Designing a minibinder for a VbhA domain antitoxin

A lone tryptophan sits among small side chains, arginines and a glutamate-bearing helix end in the largely helical site on our target, an antitoxin VbhA domain-containing protein from Actinomycetes. The binder has 84 residues. All structures and binding effects here are computed, and however plausible, none has been measured.

Target: MIETLSVREAREQLPSVLERFRNGDRRPVGVGSHRKTEAVMVPVEVFDELTAERARSLTQASASVRAEGLTVGADVEAIAERWARGEISTVQMRELVRRLYDAP

Starting binder: MKKEALRAFLLVANYAKSDSKISKELFELVDELYDVVEKAIEEGEDYSKEFYEIFEKMFEVAKDDPELYEKVKKLVRIFERLMQ

The two are predicted to dock like this:
């Protein structure tokens, strides 16, 4: 369903893809092979919107924990902030939190 | 349940896992909540029954430790608010 360009096509078409984004086209453009999309180009505005949803969830969770008088752990909050910025997956976040519990 | 609420539930579960040195058994129960949340997000279905079954187990694990039991009460209250 996502329009997917080869690496060569993406190199050739990058200026036109950026022009489409500047003109308000929000549709993702894939990069990879015809059999597998490996990356996706989106307007920066779309990326910002997606990460804002995660940031709101993080704010809600920390507020709820603090409202009960519980502590929001700094190490877990730092991991969750990386997740909210899109730097790690949900699976990676879960593993990092488990490692904190297992640490001395 | 909205996707945003489910994500907040995941993050609260993370805080529960790392806040105060909970027992390994309680950690694994909170980890089960995580698994149920991921299924709820993927399927878009109501898993409230499964959440409450896990909450009951959390109380059972904490029943002999009053300080831990109070913490479980607070966590369950948070989870219940997020589920509404």
């Amino acid at each position: 369903m996502i329009e997917t360009l080869s690496v060569r096509e993406a190199r050739e078409q990058l200026p036109s893809v950026l022009e489409r984004f500047r003109n308000g086209d929000r549709r993702p453009v894939g990069v990879g092979s015809h059999r597998k999309t490996e990356a996706v180009m989106v307007p920066v505005e779309v990326f910002d919107e997606l990460t804002a949803e995660r940031a709101r969830s993080l704010t809600q969770a920390s507020a709820s924990v603090r409202a009960e008088g519980l502590t929001v752990g700094a190490d877990v909050e730092a991991i969750a902030e990386r997740w909210a910025r899109g730097e790690i997956s949900t699976v990676q976040m879960r593993e990092l939190v488990r490692r904190l519990y297992d640490a001395p | 349940m909205k996707k945003e609420a489910l994500r907040a539930f995941l993050l609260v579960a993370n805080y529960a896992k790392s806040d105060s040195k909970i027992s390994k058994e309680l950690f694994e129960l909170v980890d089960e909540l995580y698994d149920v949340v991921e299924k709820a997000i993927e399927e878009g279905e109501d898993y409230s029954k499964e959440f409450y079954e896990i909450f009951e187990k959390m109380f059972e694990v904490a029943k002999d430790d009053p300080e831990l039991y109070e913490k479980v009460k607070k966590l369950v209250r948070i989870f219940e608010r997020l589920m509404q």

Mutations are always in the binder, and each mutant is built on and compared with the best design so far.

1. Binder R7 rests against target W83, and I78 against target S64, V65 and E68. Is R7W+I78F likely to make the binder stickier? Result: No, likely far less sticky. Both keep their partners and F78 adds target L70, but binder K74 loses target E68 and L70. The larger ring may displace its neighbor.

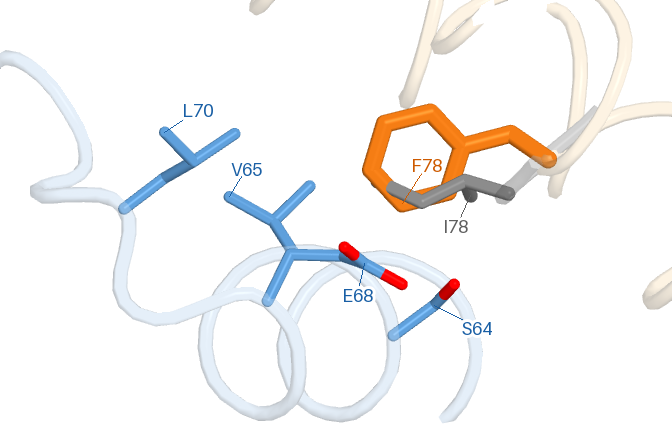
I78F beside target S64, V65, E68 and L70, with the old side chain gray, the new one orange and target residues blue. Only one of the repeated predictions is pictured each time, with dashes for its possible hydrogen bonds; the text follows the consensus of the predictions, so the two can differ.

2. Binder L10 grazes target T90, while L11 nestles among target S57, L58, A61, W83 and M93. Is a colleague right to expect poorer binding from L10V+L11R? Result: Yes, predicted binding is far poorer. No reliable bound arrangement emerges. Burying a charge in that greasy pocket is the likelier culprit.

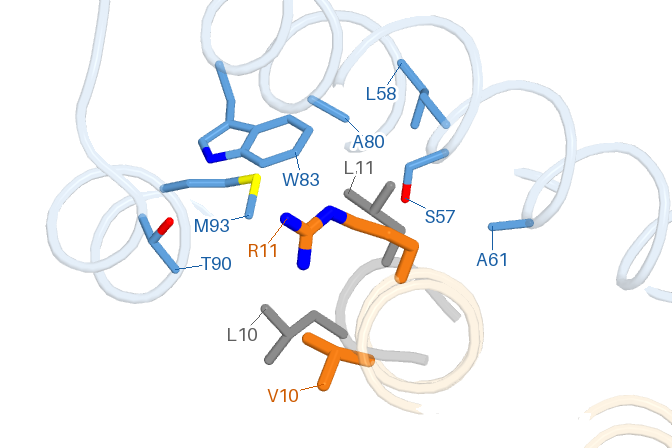
L10V+L11R with target L58, A61, W83, T90 and M93.

3. Binder I78 lies against target S64, V65 and E68, and L82 against target Q60. Does I78Y+L82Y weaken the interaction? Result: Yes, greatly, in the prediction. The binder cannot be placed with confidence, perhaps because two tyrosines crowd the target helix.

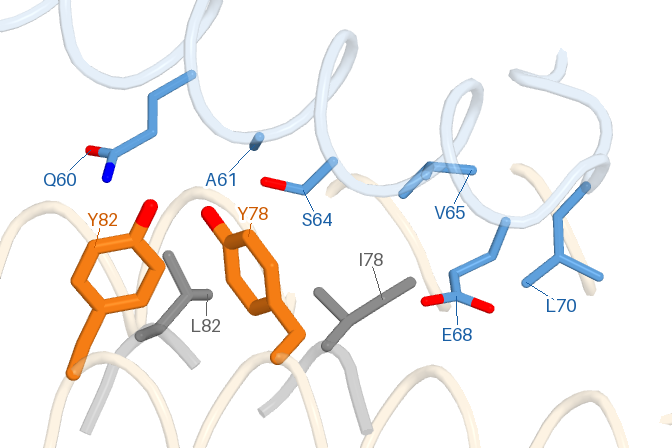
I78Y+L82Y laid onto the earlier design's pose, near target Q60, S64, V65 and E68.

4. Binder Y34 touches target T90 and R94, and I78 touches target S64, V65 and E68. Does Y34W+I78L hold on more tightly? Result: Seemingly not; its modelled grip loosens sharply. L78 keeps the same partners, but W34 loses target T90 and the binder shifts. The indole may fit poorly, though either mutation could be responsible.

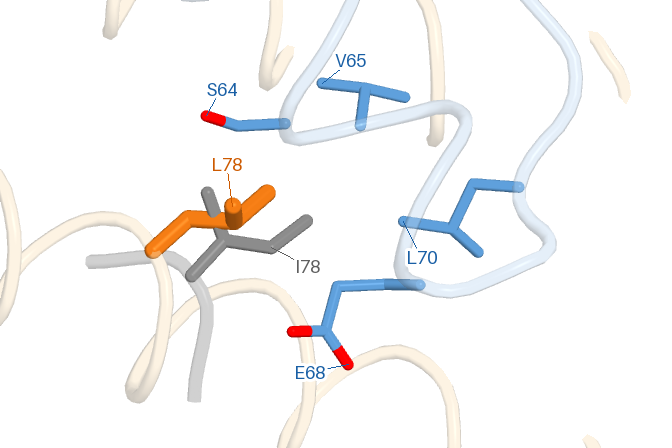
I78L with target S64, V65, E68 and L70.

5. Binder A8 only brushes target S57, Q60 and A61. Is A8S likely to make the binder stickier? Result: Yes, likely stickier. The hydroxyl hydrogen-bonds to target Q60 and the backbone of S57, apparently satisfying nearby polar groups with little added bulk. A8S is carried forward.

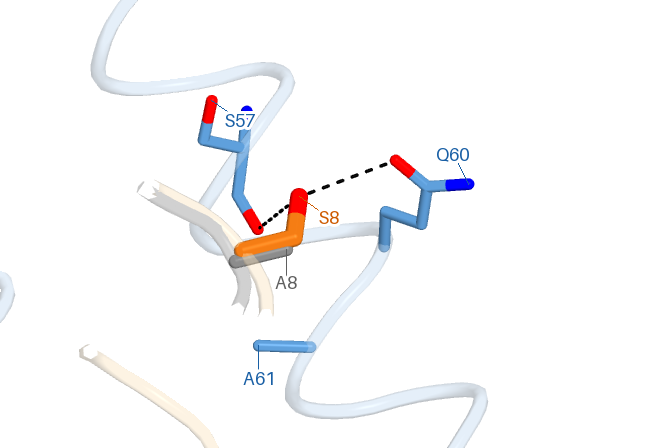
A8S with target S57, Q60 and A61.

6. Binder E28 forms a salt bridge with target R98, and L82 leans on target Q60. Would you agree that E28M+L82S binds more poorly? Result: Yes, predicted binding is poorer. Neither new residue keeps a steady contact, and binder S8 loses its bond to target Q60. Lost charge pairing and lost packing could both contribute.

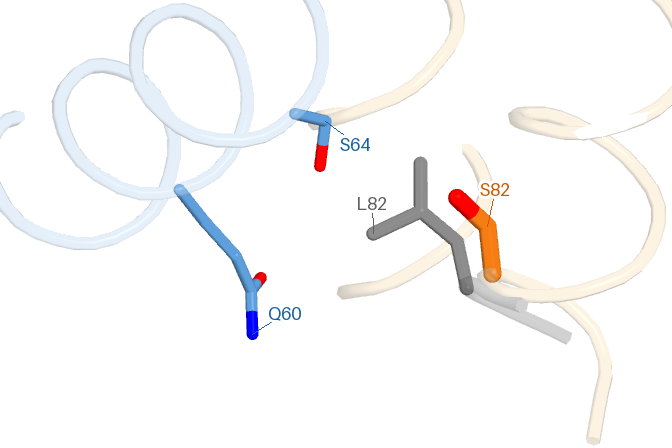
L82S with target Q60 and S64.

7. Binder Y15 contacts target A61, V65, V72, V76 and E77, and hydrogen-bonds to target S62. Does Y15F weaken the interaction? Result: Yes, it is predicted to. The ring keeps its nonpolar partners but loses target S62 and E77, suggesting that the hydroxyl is useful here.

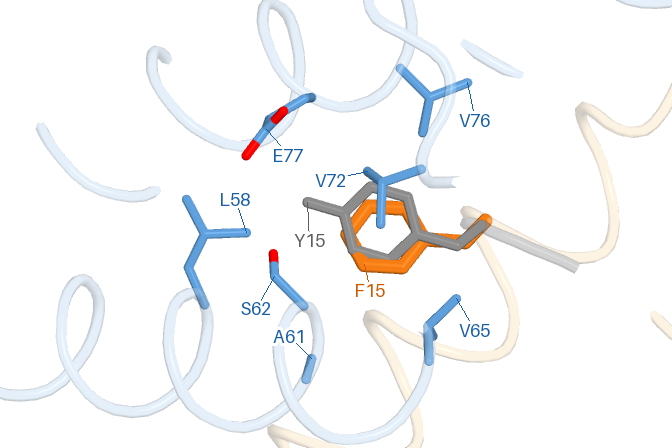
Y15F with target S62, V65, V72, V76 and E77.

8. Binder Y15 has those same contacts, and Y34 lies against target T90 and R94. Does Y15F+Y34T hold on more tightly? Result: Seemingly yes, in the model. T34 touches and hydrogen-bonds to target R94, while F15 meets target A61, V72, V76 and A80. Since Y15F alone does worse, the gain probably comes from Y34T, whose short polar side chain may suit the arginine better than a ring. Both are kept.

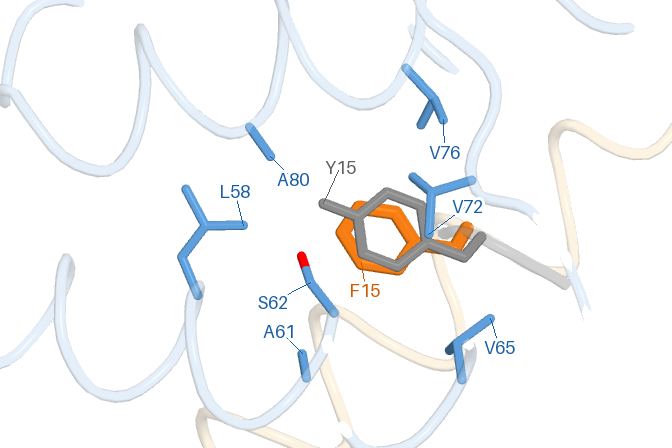
Y15F with target A61, V72, V76 and A80.

9. Binder N14 touches target V97, and F15 touches target A61, V72, V76 and A80. Is N14L+F15H likely to make the binder stickier? Result: Yes, likely stickier. L14 spreads across target M93, R94 and V97. H15 sits against target V65, V72 and V76 and hydrogen-bonds to E77 and the G73 backbone. Wider packing and a polar ring may both help, and the pair is carried forward.

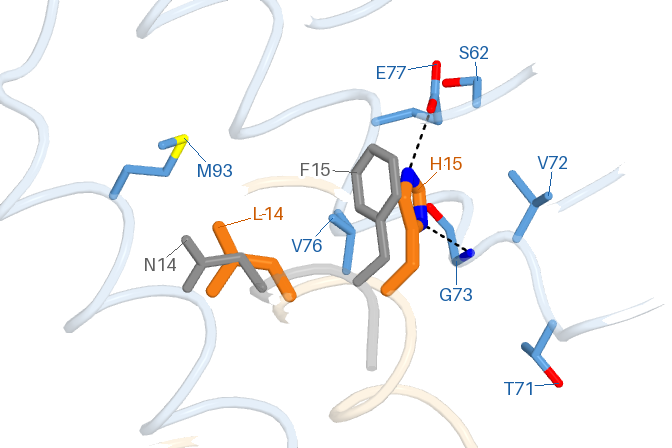
N14L+F15H with target V72, G73, V76, E77 and M93.

10. Binder S8 hydrogen-bonds to target Q60 and the S57 backbone. Is it true that S8Q binds more poorly? Result: No, predicted binding is comparable. Q8 lies against both residues without those bonds, so added packing may offset their loss. Serine stays.

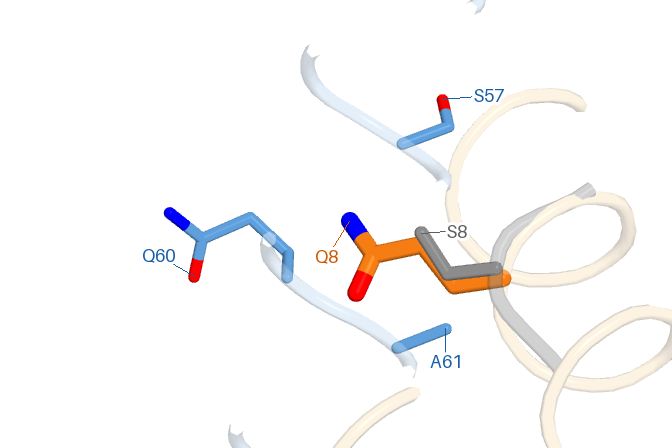
S8Q with target S57, Q60 and A61.

11. Binder K74 rests on target E68 and L70 and hydrogen-bonds to the E68 backbone. Does K74M weaken the interaction? Result: Yes, the computed interaction weakens. Methionine keeps both packing partners but cannot donate that bond, so lysine's charged tip probably matters.

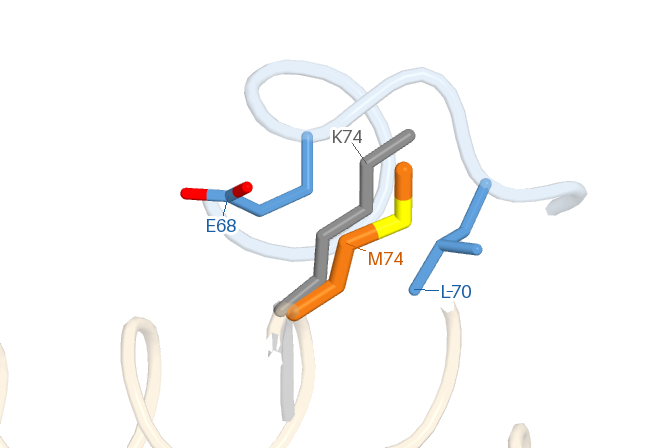
K74M with target E68 and L70.

12. Binder L11 sits among target S57, L58, A61, W83 and M93. Does L11W hold on more tightly? Result: Seemingly not; its predicted grip is far looser. W11 reaches target V76, I79 and A80 but leaves S57 and A61, and binder K24 loses a salt bridge to target D102. The oversized ring probably disturbs the wider fit.

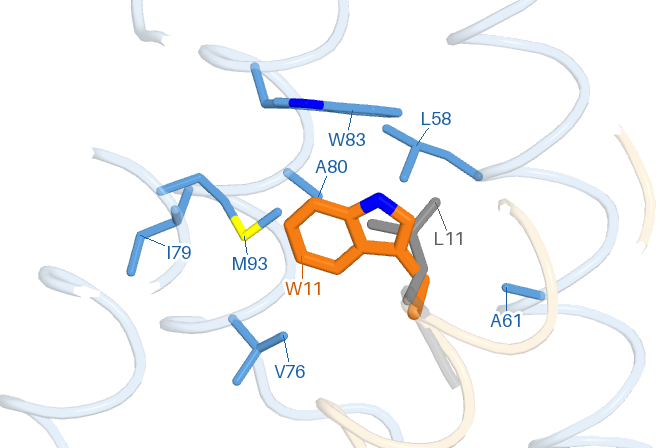
L11W with target L58, V76, I79, A80, W83 and M93.

13. Binder V12 touches target A61 and V65, and L14 covers target M93, R94 and V97. Is V12E+L14I likely to make the binder stickier? Result: No, likely far less sticky. E12 gains a hydrogen bond to target S64 but puts a charge against nonpolar residues, while I14 retains only target M93. Either could be costly.

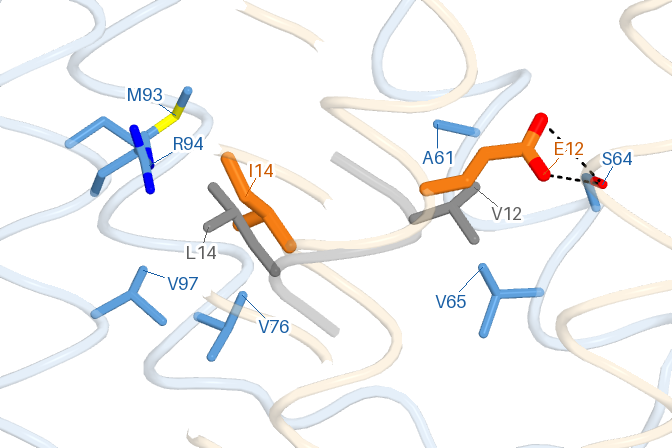
V12E+L14I with target A61, S64, V65, M93, R94 and V97.

14. Binder L14 meets target M93, R94 and V97, and K71 touches target L70. Should we believe a colleague who expects L14F+K71E to bind more poorly? Result: Yes, predicted binding is much poorer. E71 still touches target L70 and F14 adds target V76, but binder H15 loses packing against target G73 and E77. The ring may crowd H15, though the charge reversal could also hurt.

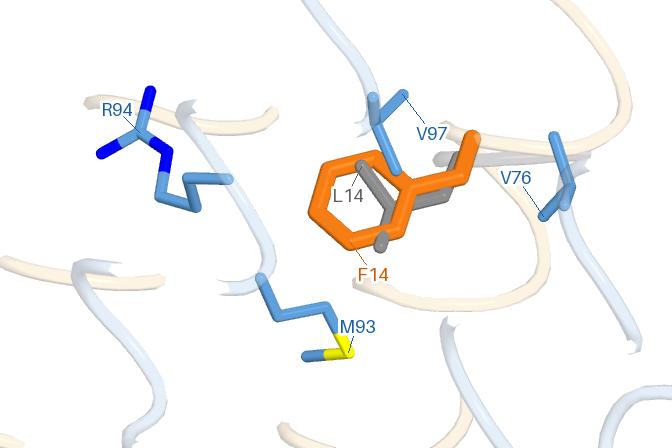
L14F with target V76, M93, R94 and V97.

15. Binder V12 contacts target A61 and V65, and F27 lies against target R98, Y101 and D102. Does V12E+F27M weaken the interaction? Result: Yes, severely, by prediction. No trustworthy complex emerges. Both V12E mutants fare badly, which casts suspicion on the charge without isolating it.

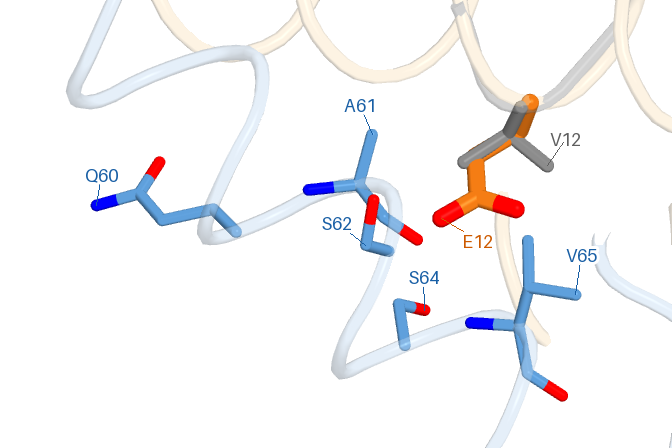
V12E with target A61, S64 and V65.

16. Binder F27 touches target R98, Y101 and D102, and I78 touches target S64 and E68. Does F27E+I78A hold on more tightly? Result: Seemingly not; its modelled grip loosens greatly. E27 gives up the ring's packing and sits near the like charge of target D102, while A78 scarcely reaches target E68. Both plausibly cost binding.

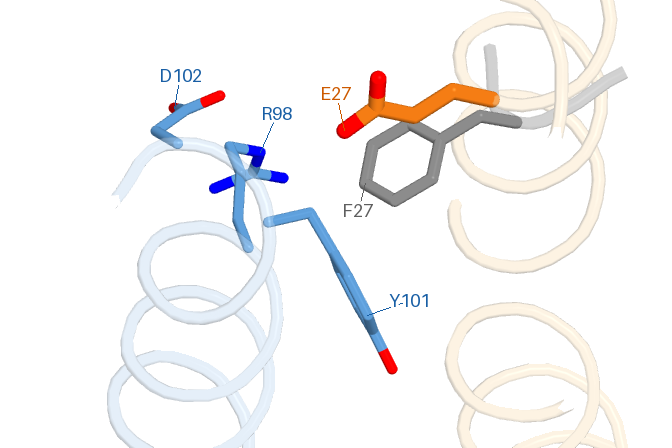
F27E with target R98, Y101 and D102.

The best design overall is mutant 9, which carries A8S+N14L+Y15H+Y34T and is predicted to bind far better than the start.

Final binder: MKKEALRSFLLVALHAKSDSKISKELFELVDELTDVVEKAIEEGEDYSKEFYEIFEKMFEVAKDDPELYEKVKKLVRIFERLMQ

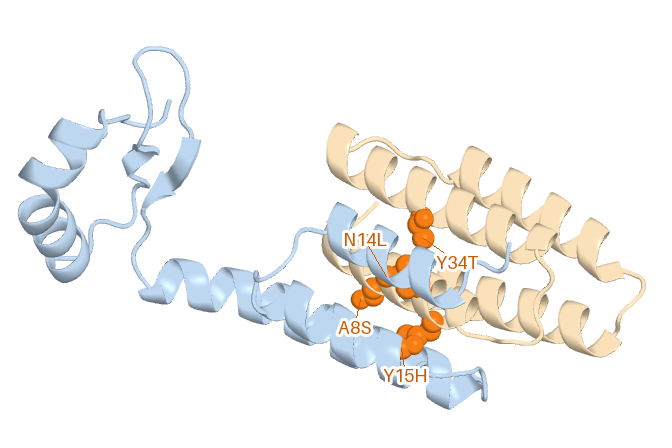
The final complex, with the target pale blue, the binder pale orange and side chains that differ from the start as orange spheres.

What does this target want? The predictions favor medium-sized nonpolar side chains at the center: binder L11 beside target W83, V12 against target A61 and V65, and L14 across target M93 and V97. Binder F27 and I78 flank this core, and every replacement does worse, though always alongside another mutation.

Around the core, the predictions favor well-placed polar groups: serine or glutamine at binder position 8, a hydrogen-bonding ring at 15, threonine at 34 and lysine at 74. Binder E28, D31, D35 and E38 pair with target R94 or R98, and binder R77 with target E68. Avoid tryptophan at 11, and be wary of charges at 11, 12 or 27 and of bulky rings at 14, 34 or 78.